Researcher: The target is the bacterial response regulator PleD.

Target sequence: MSGRKILIIDDEEKFCRAIKKALELKTDFQVLTATEGLEGVRLAKTQKPDVVLLDVMMPGMFGTDVAEKLSDDPATSSIPIIFVTAIIKQEEVEAKNYIAGGHSFIAKPVIIDDVIKKINEVL

Starting binder: MTEEELEREVARLWDAQVAIVAKLFAAKPEGSAKADDHFAEWMRLTRQHRRAREELARVIKRNYQ

Co-folded model of the target and the binder:
């Protein structure tokens, strides 16, 4: 019954690979990745992850477009979403990890232990 | 709306989303009413942007089928 399923939706392929590797080394999570928003929505519907880590800005759409699609479908509406973003500049460090609209936000670059902690908080 | 008008609307709504995201992260108190208001506005702009993109896609298909 262990081995929660985590979906990462982020257009930066290197980021997806790095986080997947780090999570799988430190946890028993099964990590899926999508580098496009619509692919991510499809995987959320078919794979039914326990948590989605969602980039705020991707080519042609914001993460809120994905979040809306997930929340509008009963099959995925209960899946917690954690936003992860590089859109906040590093010099604005004091507000990097906060909550808005009922969602948690994590600023890049991420600390993997903080990501794990946040995932466990929303499960 | 024409294809050109929809292209301009999509671009305008993208820029509006960039602006509201900047405001969201400038709101320093965690979970503040101001941050919640900015997130709600971002969701409204997201819906408008998606609808404009969908309409543009429909117009393009009609024009080039």
């Amino acid at each position: 019954m262990s081995g929660r399923k985590i979906l990462i939706i982020d257009d930066e392929e290197k980021f997806c690979r790095a986080i997947k590797k780090a999570l799988e080394l430190k946890t028993d999570f099964q990590v899926l990745t999508a580098t496009e928003g619509l692919e991510g929505v499809r995987l959320a519907k078919t794979q039914k992850p326990d948590v989605v880590l969602l980039d705020v800005m991707m080519p042609g759409m914001f993460g809120t477009d994905v979040a809306e699609k997930l929340s509008d479908d009963p099959a995925t509406s209960s899946i917690p979403i954690i936003f992860v973003t590089a859109i906040i500049k590093q010099e604005e460090v004091e507000a990097k990890n906060y909550i808005a609209g009922g969602h948690s936000f994590i600023a890049k670059p991420v600390i993997i232990d903080d990501v794990i902690k946040k995932i466990n908080e929303v499960l | 709306m024409t294809e050109e008008e929809l292209e301009r609307e999509v671009a305008r709504l993208w820029d509006a989303q960039v602006a509201i995201v900047a405001k969201l992260f400038a709101a320093k108190p965690e979970g503040s009413a101001k941050a919640d208001d900015h997130f709600a506005e971002w969701m409204r702009l997201t819906r408008q942007h998606r609808r404009a993109r969908e309409e543009l896609a429909r117009v393009i298909k009609r024009n080039y089928q």

Modeller: All structures and outcomes here are predictions from scoring modelled interfaces, not measurements.

Researcher: What happens with G31F, A35V and D36Q? The binder's Gly31 and Asp36 hydrogen-bond to the target backbone at Ile99 and Gly101, while Ala35 grazes Tyr98 and Ala100.

Modeller: The modelled interface deteriorates, so the starting binder remains the reference, our best design so far. The mutant has no reliable placement. Replacing the loop glycine or the aspartate may disturb those bonds, but the effects cannot be separated.

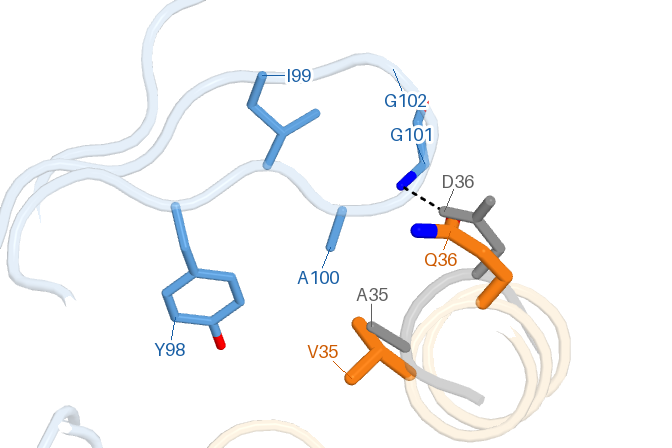
D36Q and A35V beside target residues Tyr98 to Gly102, with old side chains gray, new ones orange and the target blue. These views use one predicted model apiece and draw its polar contacts as dashes; the text follows the consensus of the predictions, so the two can differ.

Researcher: And V18A, F39N and R47E? Val18 brushes the target's Phe62, Phe39 lies against Thr64, Phe83, Ala100, Gly101, His103 and Phe105, and Arg47 forms a salt bridge with Glu68.

Modeller: This mutant is far inferior by the score, and its position is uncertain. Plausibly, asparagine leaves a largely hydrophobic pocket underfilled and glutamate repels Glu68.

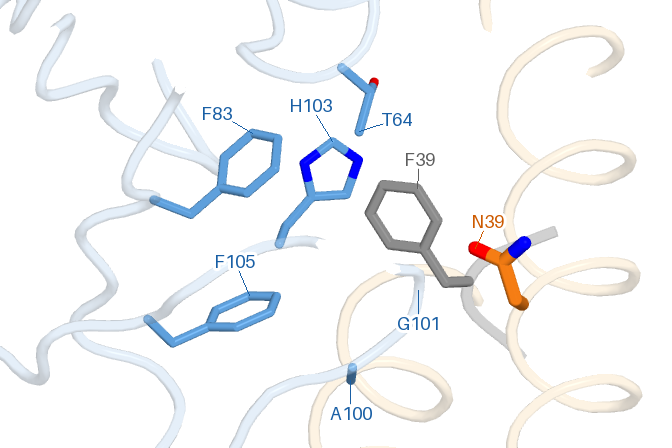
F39N among the target's Phe83, His103 and Phe105.

Researcher: What about K28L, P29E and R47H? Lys28 and Pro29 have no consistent target contacts, and Arg47 pairs with Glu68.

Modeller: The modelled interface improves, and this becomes the reference. Leu28 meets the target's Tyr98, Ile99 and Phe105, Glu29 rests on Ile88, and His47 hydrogen-bonds to Glu68. The binder's Leu24 and Phe25 lose Tyr98, though Phe25 gains Val56. Added hydrophobic burial is a likely contributor, but no substitution is isolated.

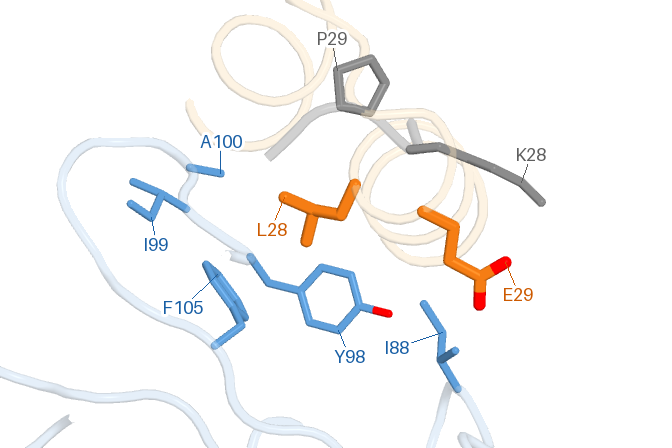
K28L and P29E near the target's Ile88, Tyr98 and Phe105, with the old binder overlaid on the new pose.

Researcher: How do F25H, L28K and E29V fare? Phe25 touches the target's Val56, Thr85, Ile87, Ile88 and Phe105, Leu28 touches Tyr98, Ile99 and Phe105, and Glu29 touches Ile88.

Modeller: The modelled interface deteriorates sharply, leaving no dependable pose. Histidine and lysine probably make poor partners for this mostly nonpolar surface.

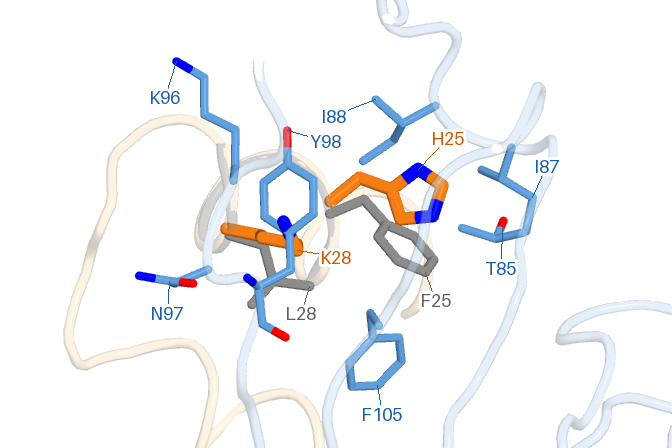
L28K and F25H overlaid on the earlier pose, near the target's Ile87, Tyr98 and Phe105.

Researcher: What about V18L, V21Y and F25A? Val18 contacts the target's Phe62, Val21 contacts Phe62 and Ile87, and Phe25 covers the patch around Thr85 and Ile87.

Modeller: The mutant is superior by the score and becomes the reference. Tyr21 reaches Val56 and Ile87 and hydrogen-bonds to Thr85, Ala25 keeps only Ile87, and Leu18 stays on Phe62. Elsewhere, Leu28 gains Ile88 and Glu29 bonds to the Lys89 backbone, while Trp42 loses its hydrogen bond to Thr64. The small alanine may make room for tyrosine one helical turn away, so the pair could work together.

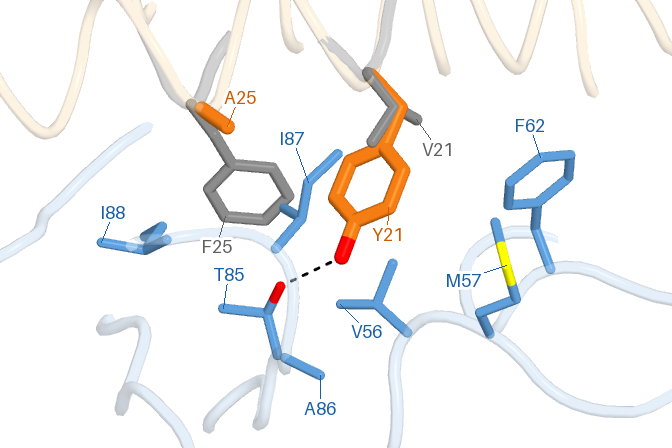
V21Y and F25A beside the target's Val56, Thr85 and Ile87.

Researcher: And W14L, F39Y and R50N? Trp14 lies on the target's Gly60, Met61 and Phe62, Phe39 occupies the pocket by Phe83, and Arg50 pairs with Glu68 near the like-charged Lys69.

Modeller: By the score it is much inferior, with no trustworthy binding mode. A smaller surface at 14, a buried hydroxyl at 39 or the lost charge at 50 could each be responsible.

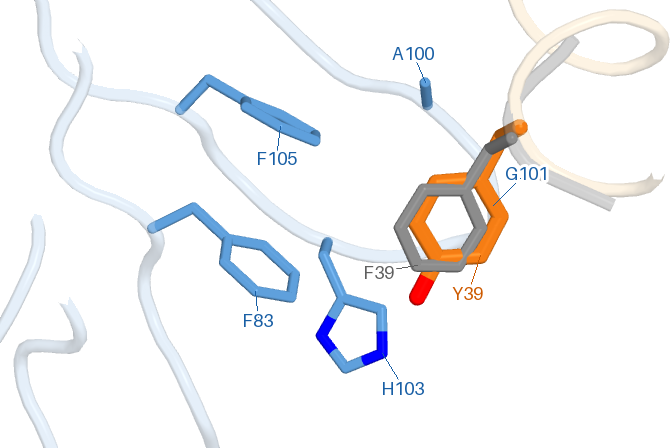
F39Y with the target's Phe83, His103 and Phe105.

Researcher: What follows from A35I, D36G and R50V? Ala35 skims the target's Ile99 and Ala100, Asp36 bonds to Gly101, and Arg50 pairs with Glu68.

Modeller: The modelled interface deteriorates greatly, and the binder's placement is unresolved. Two polar side chains that held the target are gone, and glycine may also loosen the second helix.

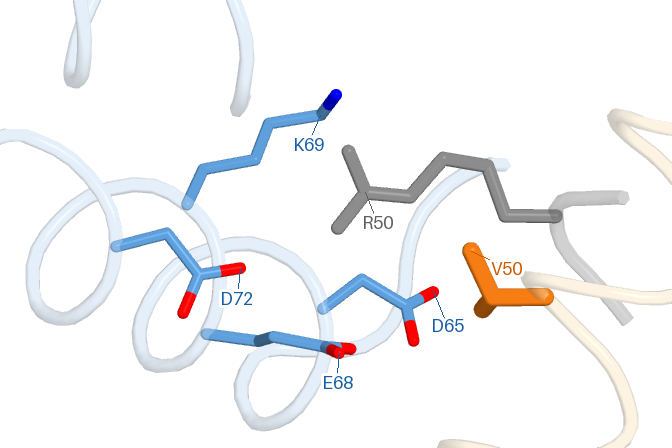
R50V facing the target's Asp65, Glu68, Lys69 and Asp72.

Researcher: What does Q17F do alone? Gln17 rests against the target's Phe62.

Modeller: It is far inferior by the score. Phe17 only grazes Met57 and Thr64. The binder's Trp14 trades Gly60 and Met61 for Met57, and Leu18 loses Phe62, although Trp42 gains Phe105. The ring seems to displace its neighbours without fitting well itself.

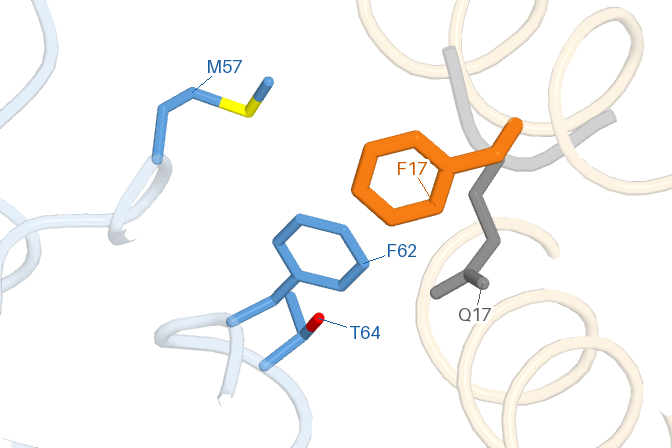
Q17F near the target's Met57, Phe62 and Thr64.

Researcher: And L28H? Leu28 sits among the target's Ile88, Tyr98, Ile99 and Phe105.

Modeller: This single substitution makes the modelled interface deteriorate severely, and no clear pose emerges. A rigid, polar ring probably suits this hydrophobic site much less than an aliphatic chain does.

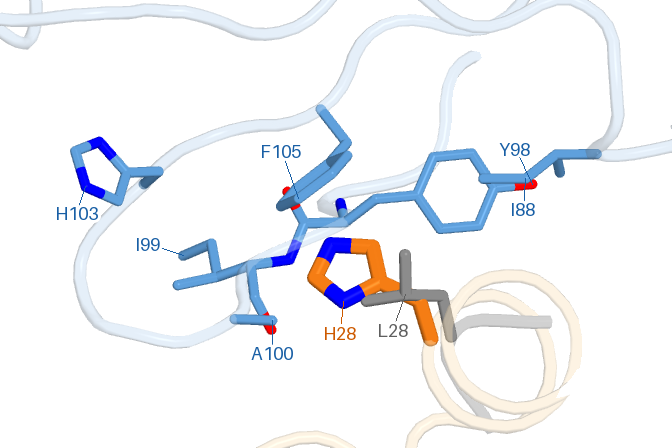
L28H overlaid on the earlier pose, among the target's Ile88, Tyr98, Ile99 and Phe105.

Researcher: What about Y21F, L24M and M43H? Tyr21 touches the target's Val56 and Ile87 and bonds to Thr85, Leu24 touches Phe105, and Met43 touches Thr64 and Glu68.

Modeller: The mutant is much inferior by the score and cannot be placed with confidence. Phenylalanine lacks the hydroxyl that bonds to Thr85, but the other two substitutions may matter as much.

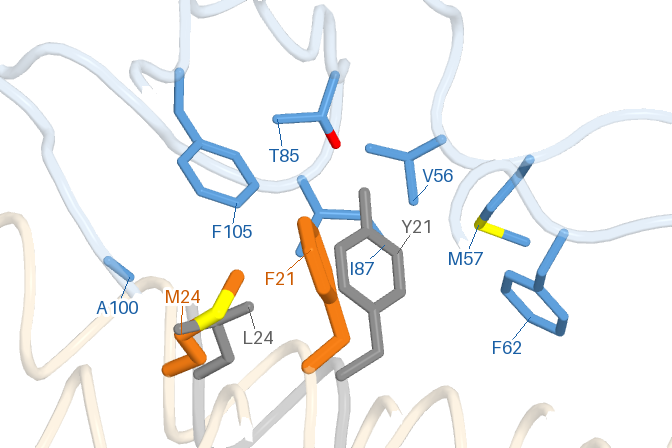
Y21F and L24M near the target's Thr85, Ile87 and Phe105.

Researcher: How about L18E, Y21W and F39I? Leu18 contacts the target's Phe62, Tyr21 bonds to Thr85, and Phe39 fills the pocket by Phe83.

Modeller: The modelled interface deteriorates markedly, with the pose left in doubt. Possible causes are a charge beside Phe62, an oversized ring at 21 and a poorly fitting branched chain at 39.

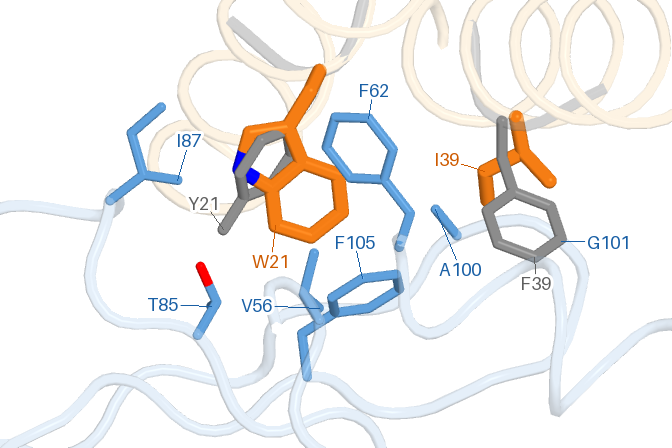
Y21W and F39I overlaid on the earlier pose, near the target's Thr85, Ile87 and Phe105.

Researcher: And F39L by itself? Phe39 contacts the target's Phe83, Ala100, Gly101, His103 and Phe105.

Modeller: Far inferior by the score, again without a credible pose. Leucine is hydrophobic too, so the pocket appears to need phenylalanine's size and flat shape. That fits the results for mutants carrying asparagine, tyrosine or isoleucine here, though those had other substitutions.

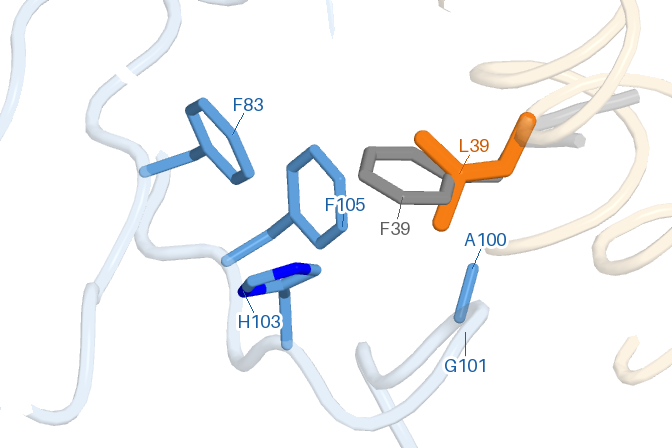
F39L among the target's Phe83, Ala100, His103 and Phe105.

Researcher: What happens with W42L? Trp42 lies against the target's Val56, Phe62 and Thr64.

Modeller: The modelled interface improves, giving a new reference. Leu42 keeps Phe62 and Thr64 but not Val56, and the binder's Tyr21 now also meets Phe62. Removing the bulky indole may ease crowding and let the tyrosine settle.

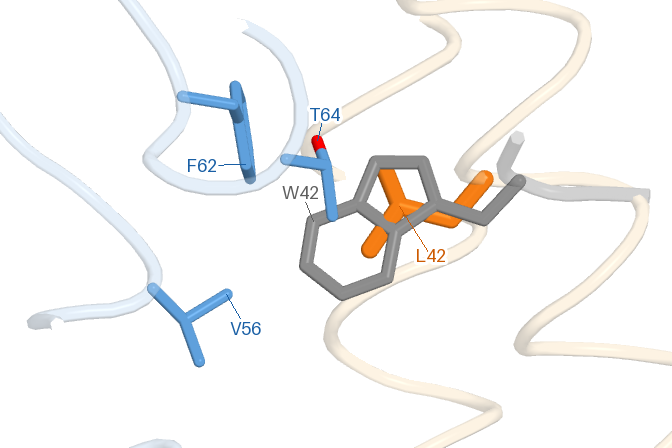
W42L beside the target's Val56, Phe62 and Thr64.

Researcher: What about Q17Y, L18N and R50N? Gln17 touches the target's Phe62, Leu18 touches Met57 and Phe62, and Arg50 forms salt bridges with Asp65 and Glu68.

Modeller: This mutant is far inferior by the score, despite new contacts. Tyr17 meets Met57 and Phe62 and hydrogen-bonds to Thr64, Asn50 bonds to Asp65, and the binder's His49 and Arg53 gain Phe62 and the Gly60 backbone. However, Asn18 only brushes Met57, Tyr21 loses Phe62, and Trp14 again swaps Gly60 and Met61 for Met57. That echoes Q17F and suggests that a ring at 17 is disruptive; the missing salt bridges may add to the cost.

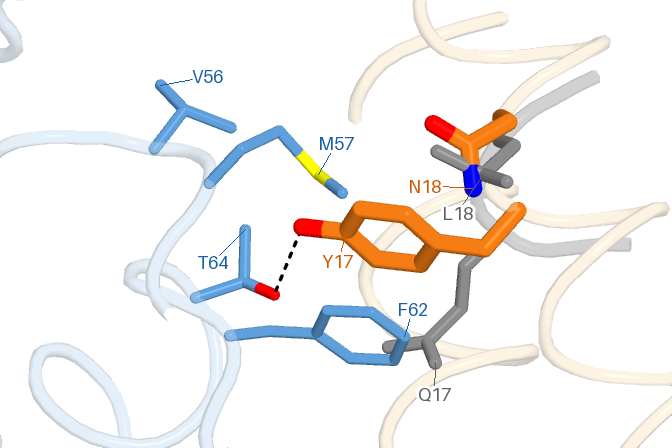
Q17Y and L18N near the target's Met57, Phe62 and Thr64.

Researcher: And L18M, A35R and D36E? Leu18 contacts the target's Met57 and Phe62, Ala35 skims Ile99 and Ala100, and Asp36 bonds to Gly101.

Modeller: The modelled interface deteriorates heavily, and no pose is convincing. Longer side chains at 35 and 36 may not fit so near the target backbone, although neither is examined alone.

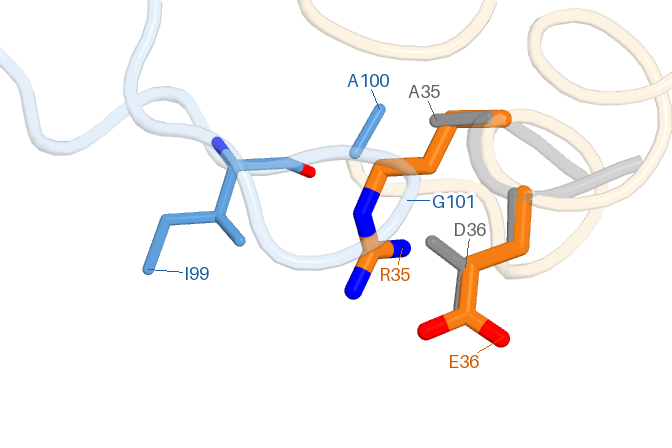
A35R and D36E overlaid on the earlier pose, beside the target's Ile99, Ala100 and Gly101.

Researcher: What does A57E do? The binder's Ala57 has no regular contact with the target.

Modeller: The modelled interface is essentially unchanged, and the reference stays. Glu57 makes no lasting contact either, presumably because it lies outside the interface.

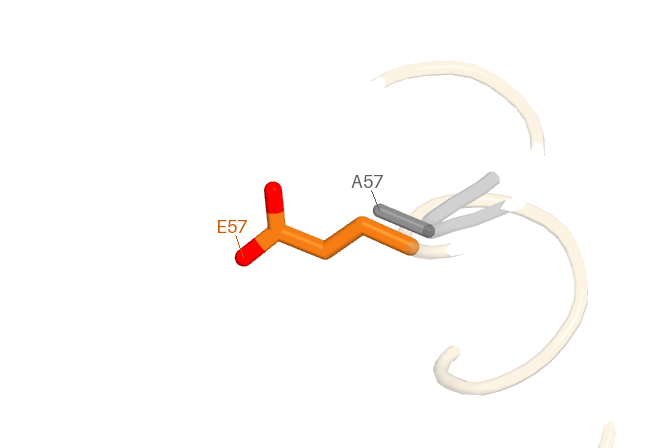
A57E, with no target residue near enough to draw.

Researcher: What about L18V, L28M and A33S? Leu18 touches the target's Met57 and Phe62, Leu28 touches Ile88, Tyr98, Ile99 and Phe105, and Ala33 has no steady partner.

Modeller: The mutant is superior by the score and becomes the reference. Val18 keeps both contacts, Met28 keeps its partners and adds Ala100, and Ser33 stays clear of the target. Trp14 gains Met57 and Ala25 gains Ile88, while Glu29 loses its bond to Lys89. Flexible methionine may fill its site better, but the credit cannot be assigned.

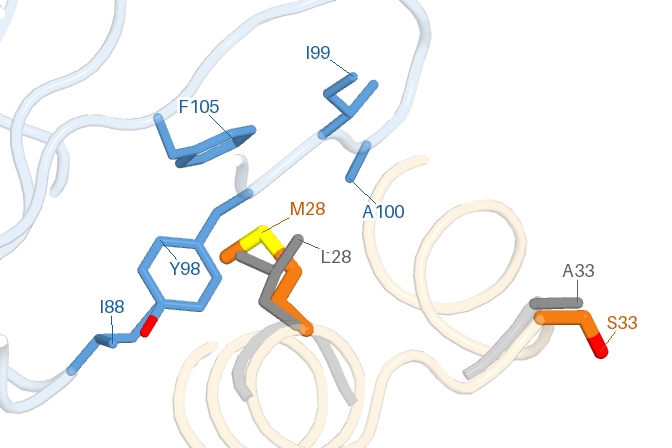
L28M and A33S, with the target's Ile88, Tyr98, Ile99, Ala100 and Phe105.

Researcher: Which design is best overall?

Modeller: That last mutant, which is far superior to the start by the score and has a confidently predicted interface. It carries V21Y, F25A, K28M, P29E, A33S, W42L and R47H.

Final binder: MTEEELEREVARLWDAQVAIYAKLAAAMEEGSSKADDHFAELMRLTHQHRRAREELARVIKRNYQ

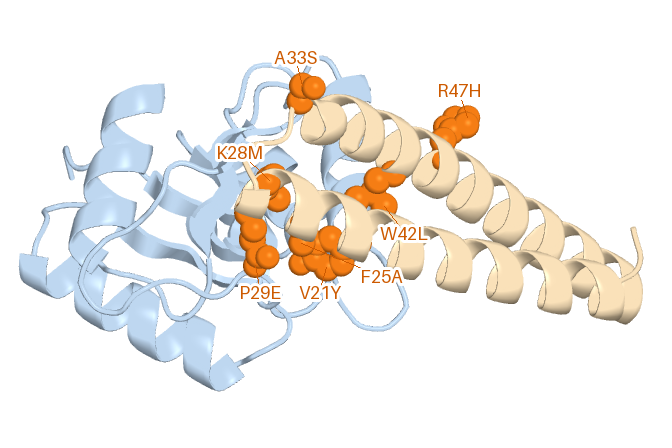
The final complex, with the target pale blue, the binder pale orange and side chains differing from the start as orange spheres.

Researcher: So what does this target want from a binder?

Modeller: The predictions favor close-fitting hydrophobic packing bordered by polar contacts. Single substitutions give the clearest guidance: phenylalanine at 39 for the pocket by the target's Phe83 and Phe105, a nonpolar chain such as leucine or methionine at 28 by Tyr98 and Ile99, leucine rather than tryptophan at 42 in this setting, and glutamine rather than an aromatic ring at 17.

Grouped substitutions suggest, less firmly, Tyr21 bonding to the target's Thr85 with a small Ala25 alongside, Trp14 and an aliphatic residue at 18 around Met57 and Phe62, and Asp36 against the Gly101 backbone. The target's acidic Asp65, Glu68 and Asp72 suit hydrogen-bond donors and positive charge, supplied by the binder's His47, Arg50 and Arg53.

The predictions argue against polar groups in the hydrophobic sites at 28 and 39 and, more tentatively, against bulk at 35, a negative charge at 47 or removing the arginine at 50.